Shaping a nanobody against a GGDEF domain

The target was a GGDEF domain-containing protein from Methylomonas, possibly a single domain of it: MDIDRFKRINDSYGHIIGDNVIKFVASLMCQFAFPHHHVARYGGEELAIIMPDTTLEEAREICENIRAAMEKSHLRRKANNEVIGIVTISIGIARLQCGENVENFIIRADKALYQAKENGRNRVVC

The starting binder was a nanobody of 121 residues: EVQLVESGGGLVQPGGSLRLSCAASGRTSSIDAMGWFRQAPGKGRELVASILSDDGLMYYPDSVEGRFTISRDNAKRMVYLQMNSLRAEDTAVYYCAAQIELFGRAGYDYWGQGTQVTVSS

Co-folded model of the target and the binder:
């Protein structure tokens, strides 16, 4: 997952608020994912969910629920109750194929994520 | 280990207000996020507000935005939910929940016992 237009968030609100948006997205992933799934930060603005024992259809539904919830989120700064503008996420999904190594698995997820961004962001691509 | 105890639930008329309190005890220094969930009869749990441990962000879904306000008092280890303009559909058991680590296993780690809120004329 990648937070859409994250540079604008940092430029508008500073890096402390940008980091808190990342933490909020992680909290949202934890809300919709199953207890046996794992949420990880995969870089500065990139997040990942590892979903063992989960069908591709289940994963797509979970990811779409997370995307939709983020789009409808009413985020406010704690210090002054200021409304943060609309923040969206783009999501790429891959399911591990039989015999596939981890590197190729991650590459397929990254390609799907790139496609989500190329297609206009704020979407899930498998 | 963290313990969460809710209080402040009750019966209120439509349009009224309630303030829920959540007291956290135990090893609270590692809590990354706290939130309020509600569960109406026959429905799943719904997140109605959350707040990060850092000086940062609060979250509200469309259903309660503008009516509910989450806040926390770190010195007292308290999290509050101010509920205004209450409606019949807000009737539910309200749970306080805490997440110790945002990165790792999914889900909230600790839950309170719940407090009943009933909005009825």
């Amino acid at each position: 997952m990648d937070i859409d237009r994250f540079k604008r968030i940092n430029d508008s609100y500073g890096h402390i608020i940008g980091d808190n948006v990342i933490k909020f997205v992680a909290s949202l992933m934890c809300q919709f994912a199953f207890p046996h799934h794992h949420v990880a930060r995969y870089g500065g603005e990139e997040l990942a969910i590892i979903m063992p024992d989960t069908t591709l259809e289940e994963a797509r539904e979970i990811c779409e629920n997370i995307r939709a919830a983020m789009e409808k989120s009413h985020l406010r700064r704690k210090a002054n109750n200021e409304v943060i503008g609309i923040v969206t996420i783009s999501i790429g999904i891959a399911r591990l194929q039989c015999g596939e190594n981890v590197e190729n698995f991650i590459i397929r997820a990254d390609k799907a994520l790139y496609q989500a961004k190329e297609n206009g962001r704020n979407r899930v691509v498998c | 280990e963290v313990q969460l105890v809710e209080s402040g639930g009750g019966l209120v008329q439509p349009g009224g207000s309630l303030r829920l309190s959540c007291a956290a005890s135990g090893r609270t220094s590692s809590i990354d996020a706290m939130g309020w969930f509600r569960q109406a009869p026959g429905k799943g749990r719904e997140l109605v507000a959350s707040i990060l441990s850092d000086d940062g962000l609060m979250y509200y879904p469309d259903s309660v935005e503008g009516r509910f306000t989450i806040s926390r008092d770190n010195a007292k280890r308290m999290v509050y939910l101010q509920m205004n303009s209450l409606r019949a559909e807000d009737t539910a058991v309200y749970y306080c929940a805490a997440q110790i680590e945002l990165f790792g296993r999914a889900g909230y780690d600790y839950w309170g016992q719940g407090t009943q809120v009933t909005v009825s004329s």

Numbering runs sequentially along each chain, without an antibody scheme. The site centered on a target helix carrying Asn20, Phe24 and Ser27. The binder's CDR2 and adjoining framework met this helix and paired backbones with target His74, Arg76 and Lys78, while CDR3 reached target Cys30 and the stretch from His37 to Arg41. Every structure and outcome here was computed, and nothing was measured. Each step changed the incumbent, the best design so far, and was compared with it.

Step 1, I51V+Y59W+L102G+A106Y, left predicted binding about unchanged. Binder Val51 still touched target Lys78, and Trp59 added a hydrogen bond to target Ser73. In CDR3, Gly102 gave up target Lys23 and Ser27, and Tyr106 traded target Ala33 and His37 for Ala26. Gains and losses may have canceled, and the starting design stayed.

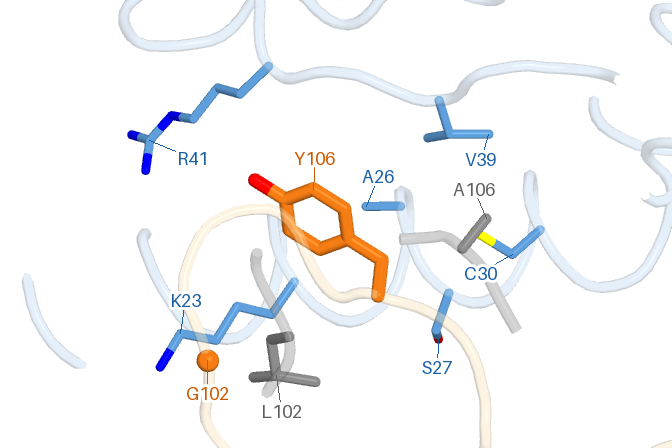
A106Y and L102G near target Lys23, Ala26 and Ser27, with the old binder laid onto the new pose, old side chains gray, new ones orange and target residues blue. Only one of the repeated predictions is pictured each time, with dashes for its possible hydrogen bonds; the discussion ignores those that don't recur across predictions.

Step 2, G56I, was predicted to boost binding and became the incumbent. The backbone hydrogen bond to target Lys78 survived, and the new side chain rested against target Asn20. Nearby, binder Asp55 gained a salt bridge to Lys78. Replacing a flexible glycine may have steadied the loop as well as adding surface.

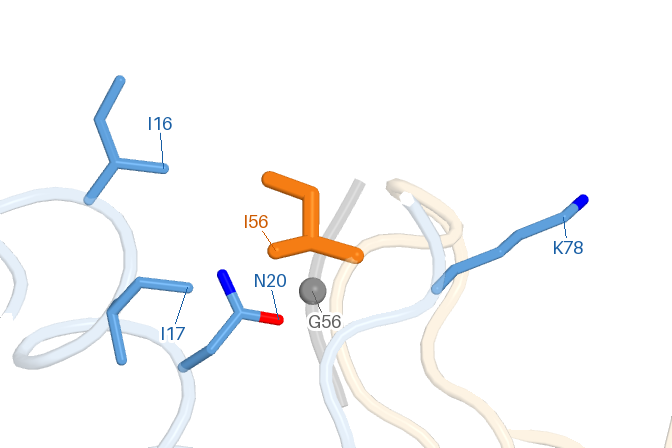
G56I with target Ile17, Asn20 and Lys78.

Step 3, L57D, was predicted to diminish binding severely and was dropped. The leucine had nestled among target Asn20, Val21, Arg77 and Ile84, whereas the aspartate variant could not be placed reliably on the target. Burying a charge in this partly hydrophobic pocket was probably too costly.

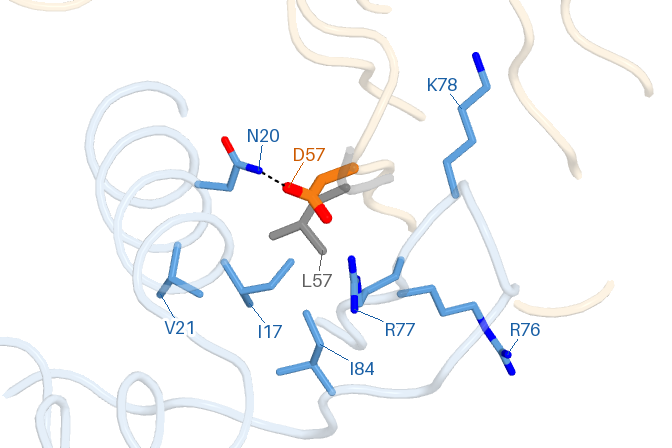
L57D with target Asn20, Val21, Arg77 and Ile84.

Step 4, D32E+S50L, was superior by the score and was kept. Binder Ser50 had only grazed target Phe24, but leucine sat against the ring. Binder residue 32 had no lasting contact in either form. The hydrophobic contact is a plausible explanation, although the two changes were not separated.

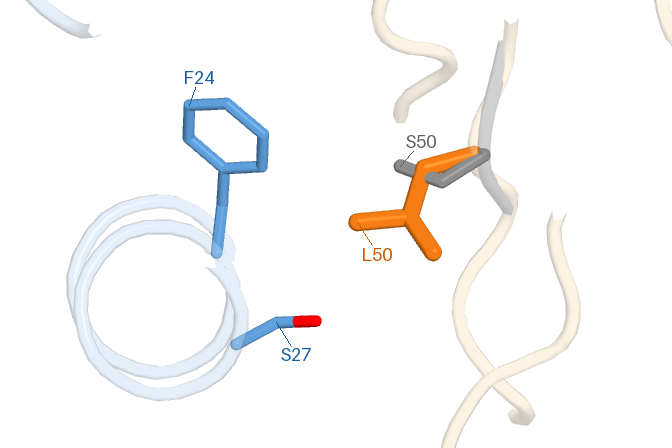
S50L with target Phe24 and Ser27.

Step 5, L52S, had a negative predicted effect and was rejected. The leucine had lain across target Asn20 and Lys23. Serine offered a hydrogen bond to Asn20 instead, which apparently did not repay the lost nonpolar covering of the helix.

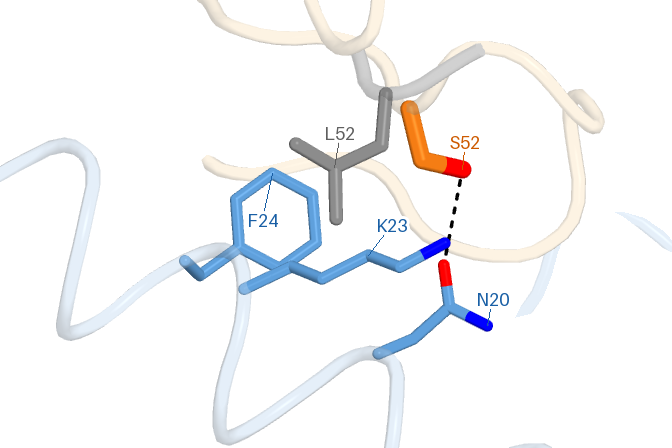
L52S with target Asn20, Lys23 and Phe24.

Step 6, Y108D, made little difference to predicted binding, so the tyrosine remained. Its hydrogen bond to target Ser27 disappeared, and aspartate found no regular partner. That bond seemed dispensable.

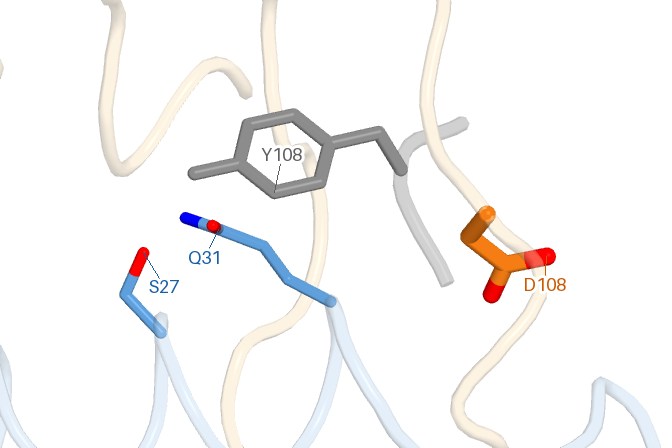
Y108D with target Ser27 and Gln31.

Step 7, Y59M, was predicted to stabilize the complex and was carried forward. Methionine retained the tyrosine's contacts with target Phe24, Ser73 and Leu75 and also reached Leu28. A flexible, nonpolar chain probably fitted this hydrophobic recess more closely than the rigid ring had. The gain came even though binder Ile56 lost touch with target Asn20.

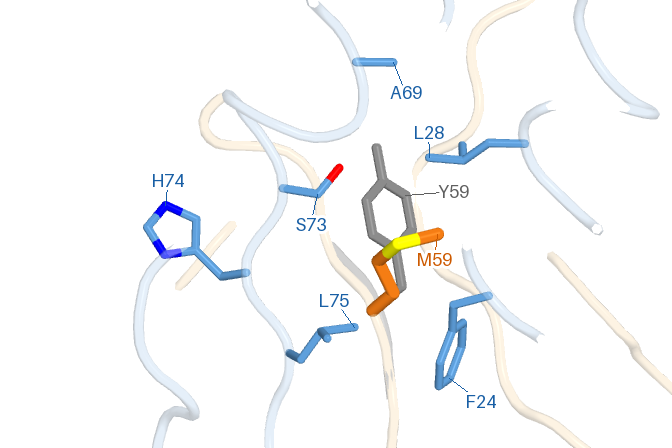
Y59M with target Phe24, Leu28, Ser73 and Leu75.

Step 8, A33Y, reduced predicted binding and was discarded. The CDR1 alanine had made no persistent contact. Tyrosine reached target Ser27, but binder Gln99 and Leu102 both lost their hold on that residue, suggesting that the ring crowded CDR3.

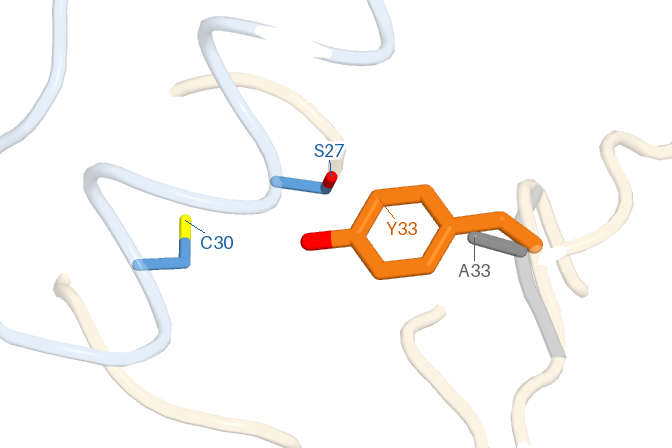
A33Y with target Ser27 and Cys30.

Step 9, L57M+Q99K+F103Y+Y108F, improved predicted binding, and all four changes entered the incumbent. Binder Met57 kept the leucine's contacts with target Ile17, Asn20, Phe24 and Arg77 and added Leu75, Arg76 and Ile84. Binder Lys99 exchanged a hydrogen bond to target Ser27 for contact with Cys30, Tyr103 let go of target Val39 and Leu47, and Phe108 merely brushed the surface. Fuller packing at position 57 may have helped, but no change could be credited alone.

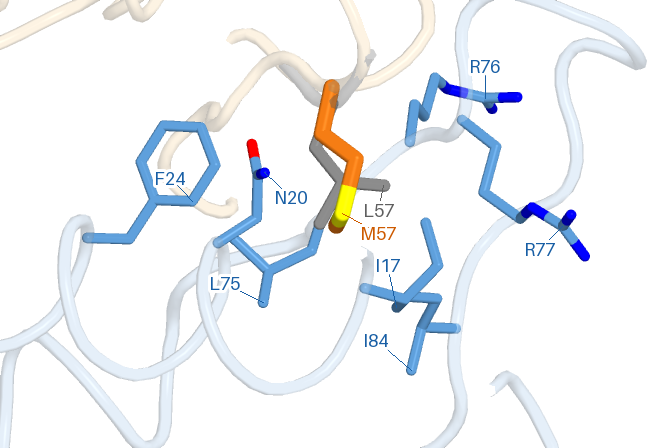
L57M with target Ile17, Phe24, Leu75, Arg76 and Ile84.

Step 10, I56D+M59S+L102H+A106Q, was far inferior by the score and was not kept. Binder Asp56 preserved the backbone bond to target Lys78, but Ser59 touched only target Phe24, and His102 lost target Ser27. Binder Gln106 spread onto target Met29, Cys30 and Val39. Those additions evidently could not offset the losses, of which the emptied recess at position 59 was a likely part.

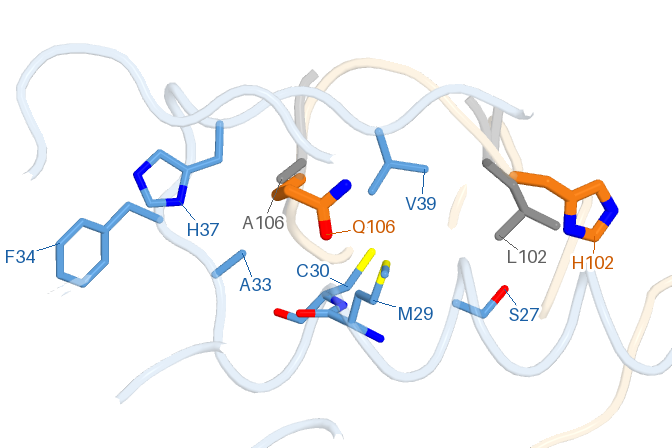
A106Q and L102H with target Ser27, Met29, Cys30 and His37.

Step 11, M59V+G107W, was predicted to destabilize the complex greatly, and the incumbent stood. The shorter valine missed target Leu28 and Ser73, while binder Leu52 and Met57 slipped off target Phe24. Binder Trp107 gained target Pro35 and a hydrogen bond to the Ala33 backbone. Either the short valine or the bulky tryptophan could have loosened the central packing.

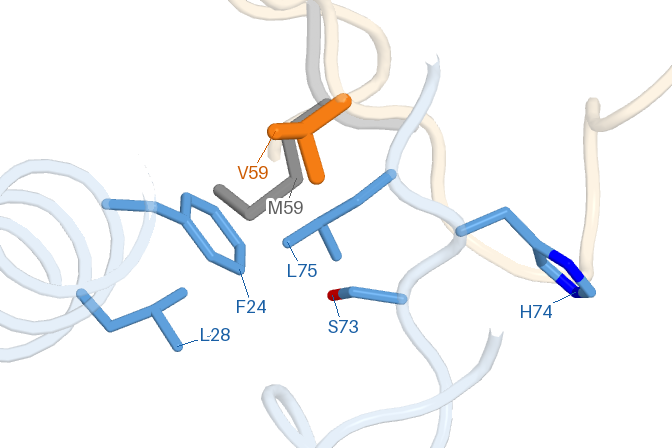
M59V with target Phe24, Leu28, Ser73 and Leu75.

Step 12, L52N+I56S+M59Y+F108Y, sharply reduced predicted binding and was set aside. Binder Asn52 and Ser56 each hydrogen-bonded to target Asn20, but position 52 no longer covered target Lys23 and Phe24, and Tyr59 fell short of target Leu28. Binder Tyr108 stayed peripheral. As in step 5, new polar bonds seemed a poor exchange for nonpolar packing.

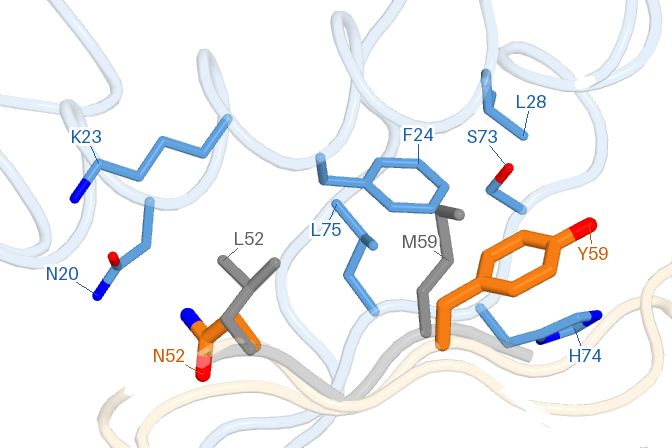
M59Y and L52N with target Asn20, Lys23, Phe24 and Leu28.

Step 13, D55G+M59W+Y103E+G107W, had a strongly negative predicted effect and was abandoned. Binder Gly55 forfeited the salt bridge to target Lys78. Binder Glu103 left target Ala26 while bonding to the Arg41 backbone, and Trp107 reached target Phe34 and Pro35 but lacked the backbone bond to Cys30. Binder Trp59 kept all the methionine's partners and had been tolerated in step 1, so the damage may have arisen elsewhere.

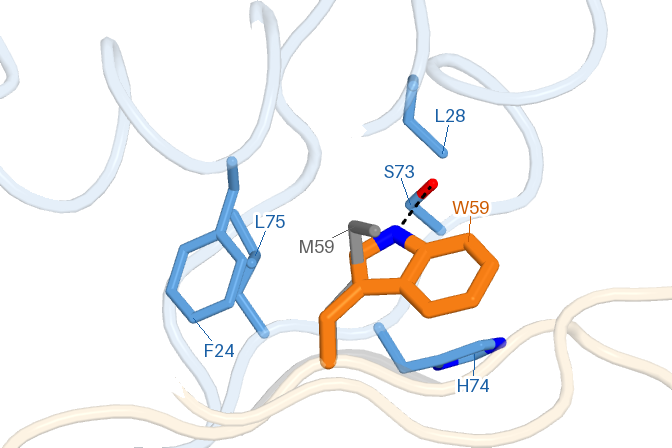
M59W with target Phe24, Leu28, Ser73 and Leu75.

Step 14, L50T, left predicted binding essentially level, and leucine was retained. Threonine still lay against target Phe24, so a smaller side chain with a methyl group appeared to suffice.

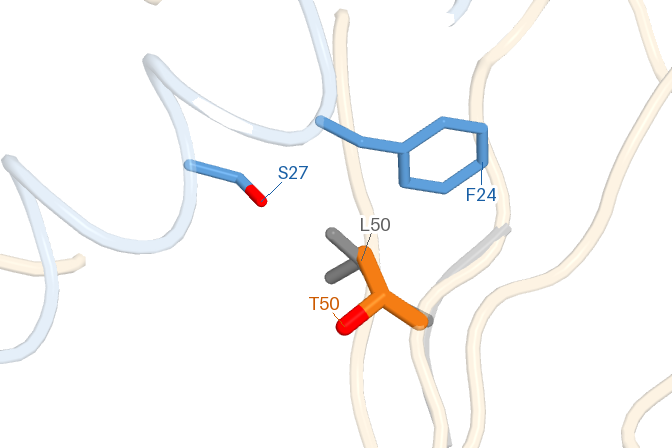
L50T with target Phe24 and Ser27.

Step 15, L52D, was predicted to diminish binding and was not adopted. Aspartate touched target Asn20 and Phe24 but lost Lys23, forming no salt bridge despite the opposite charge. Binder Leu50 also left Phe24. Like serine, aspartate probably lacked the nonpolar surface this position needed.

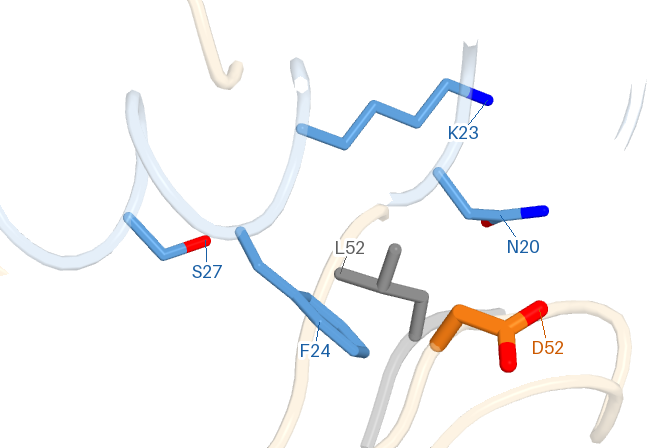
L52D with target Asn20, Lys23 and Phe24.

Step 16, M57F, was inferior by the score, so methionine stayed. The ring kept target Ile17, Asn20, Phe24, Arg77 and Ile84 but lost Leu75 and Arg76. Hydrophobicity alone seemed insufficient, and the pocket probably suited a chain that could bend.

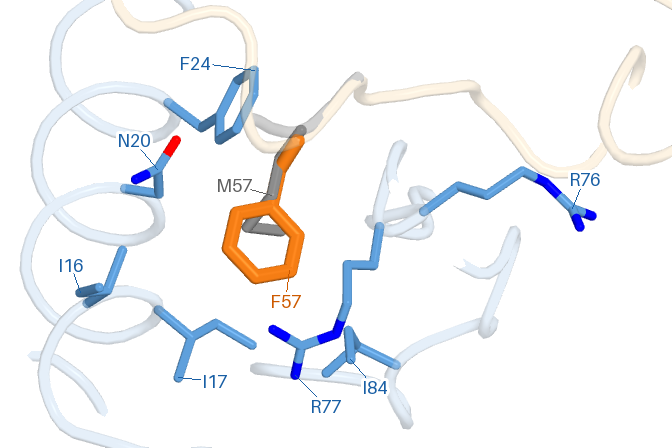
M57F with target Ile17, Phe24, Arg76 and Ile84.

The best design overall came from step 9 and carried D32E+S50L+G56I+L57M+Y59M+Q99K+F103Y+Y108F. It was far superior to the start by the score, with a confidently predicted interface: EVQLVESGGGLVQPGGSLRLSCAASGRTSSIEAMGWFRQAPGKGRELVALILSDDIMMMYPDSVEGRFTISRDNAKRMVYLQMNSLRAEDTAVYYCAAKIELYGRAGFDYWGQGTQVTVSS

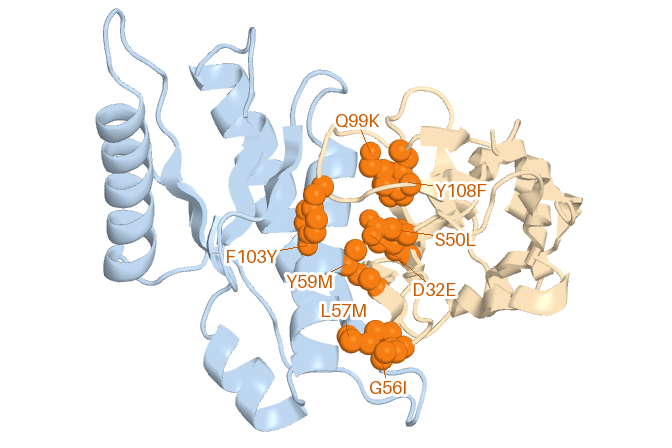
The whole final complex, with the target pale blue, the binder pale orange and side chains that differ from the start as orange spheres.

For this target, the predictions favored nonpolar CDR2 side chains gathered around target Phe24: leucine at binder position 52, methionine at 59 reaching target Leu28, and a flexible hydrophobic chain such as methionine at 57. Position 50 accepted leucine or threonine, and isoleucine was preferred to glycine at 56. Around this core, the best model kept backbone pairing along target Lys72 to Lys78, salt bridges from binder Asp55 to target Lys78 and from binder Glu65 to target Arg76, and CDR3 backbone bonds to target Cys30, His37 and Val39.

The predictions argued against aspartate or phenylalanine at binder position 57, small polar residues at 52 and tyrosine at 33. Short side chains at 59 and tryptophan at 107 were also suspect, though they appeared only alongside other changes. Extra hydrogen bonds were generally not favored when they came at the expense of the hydrophobic core.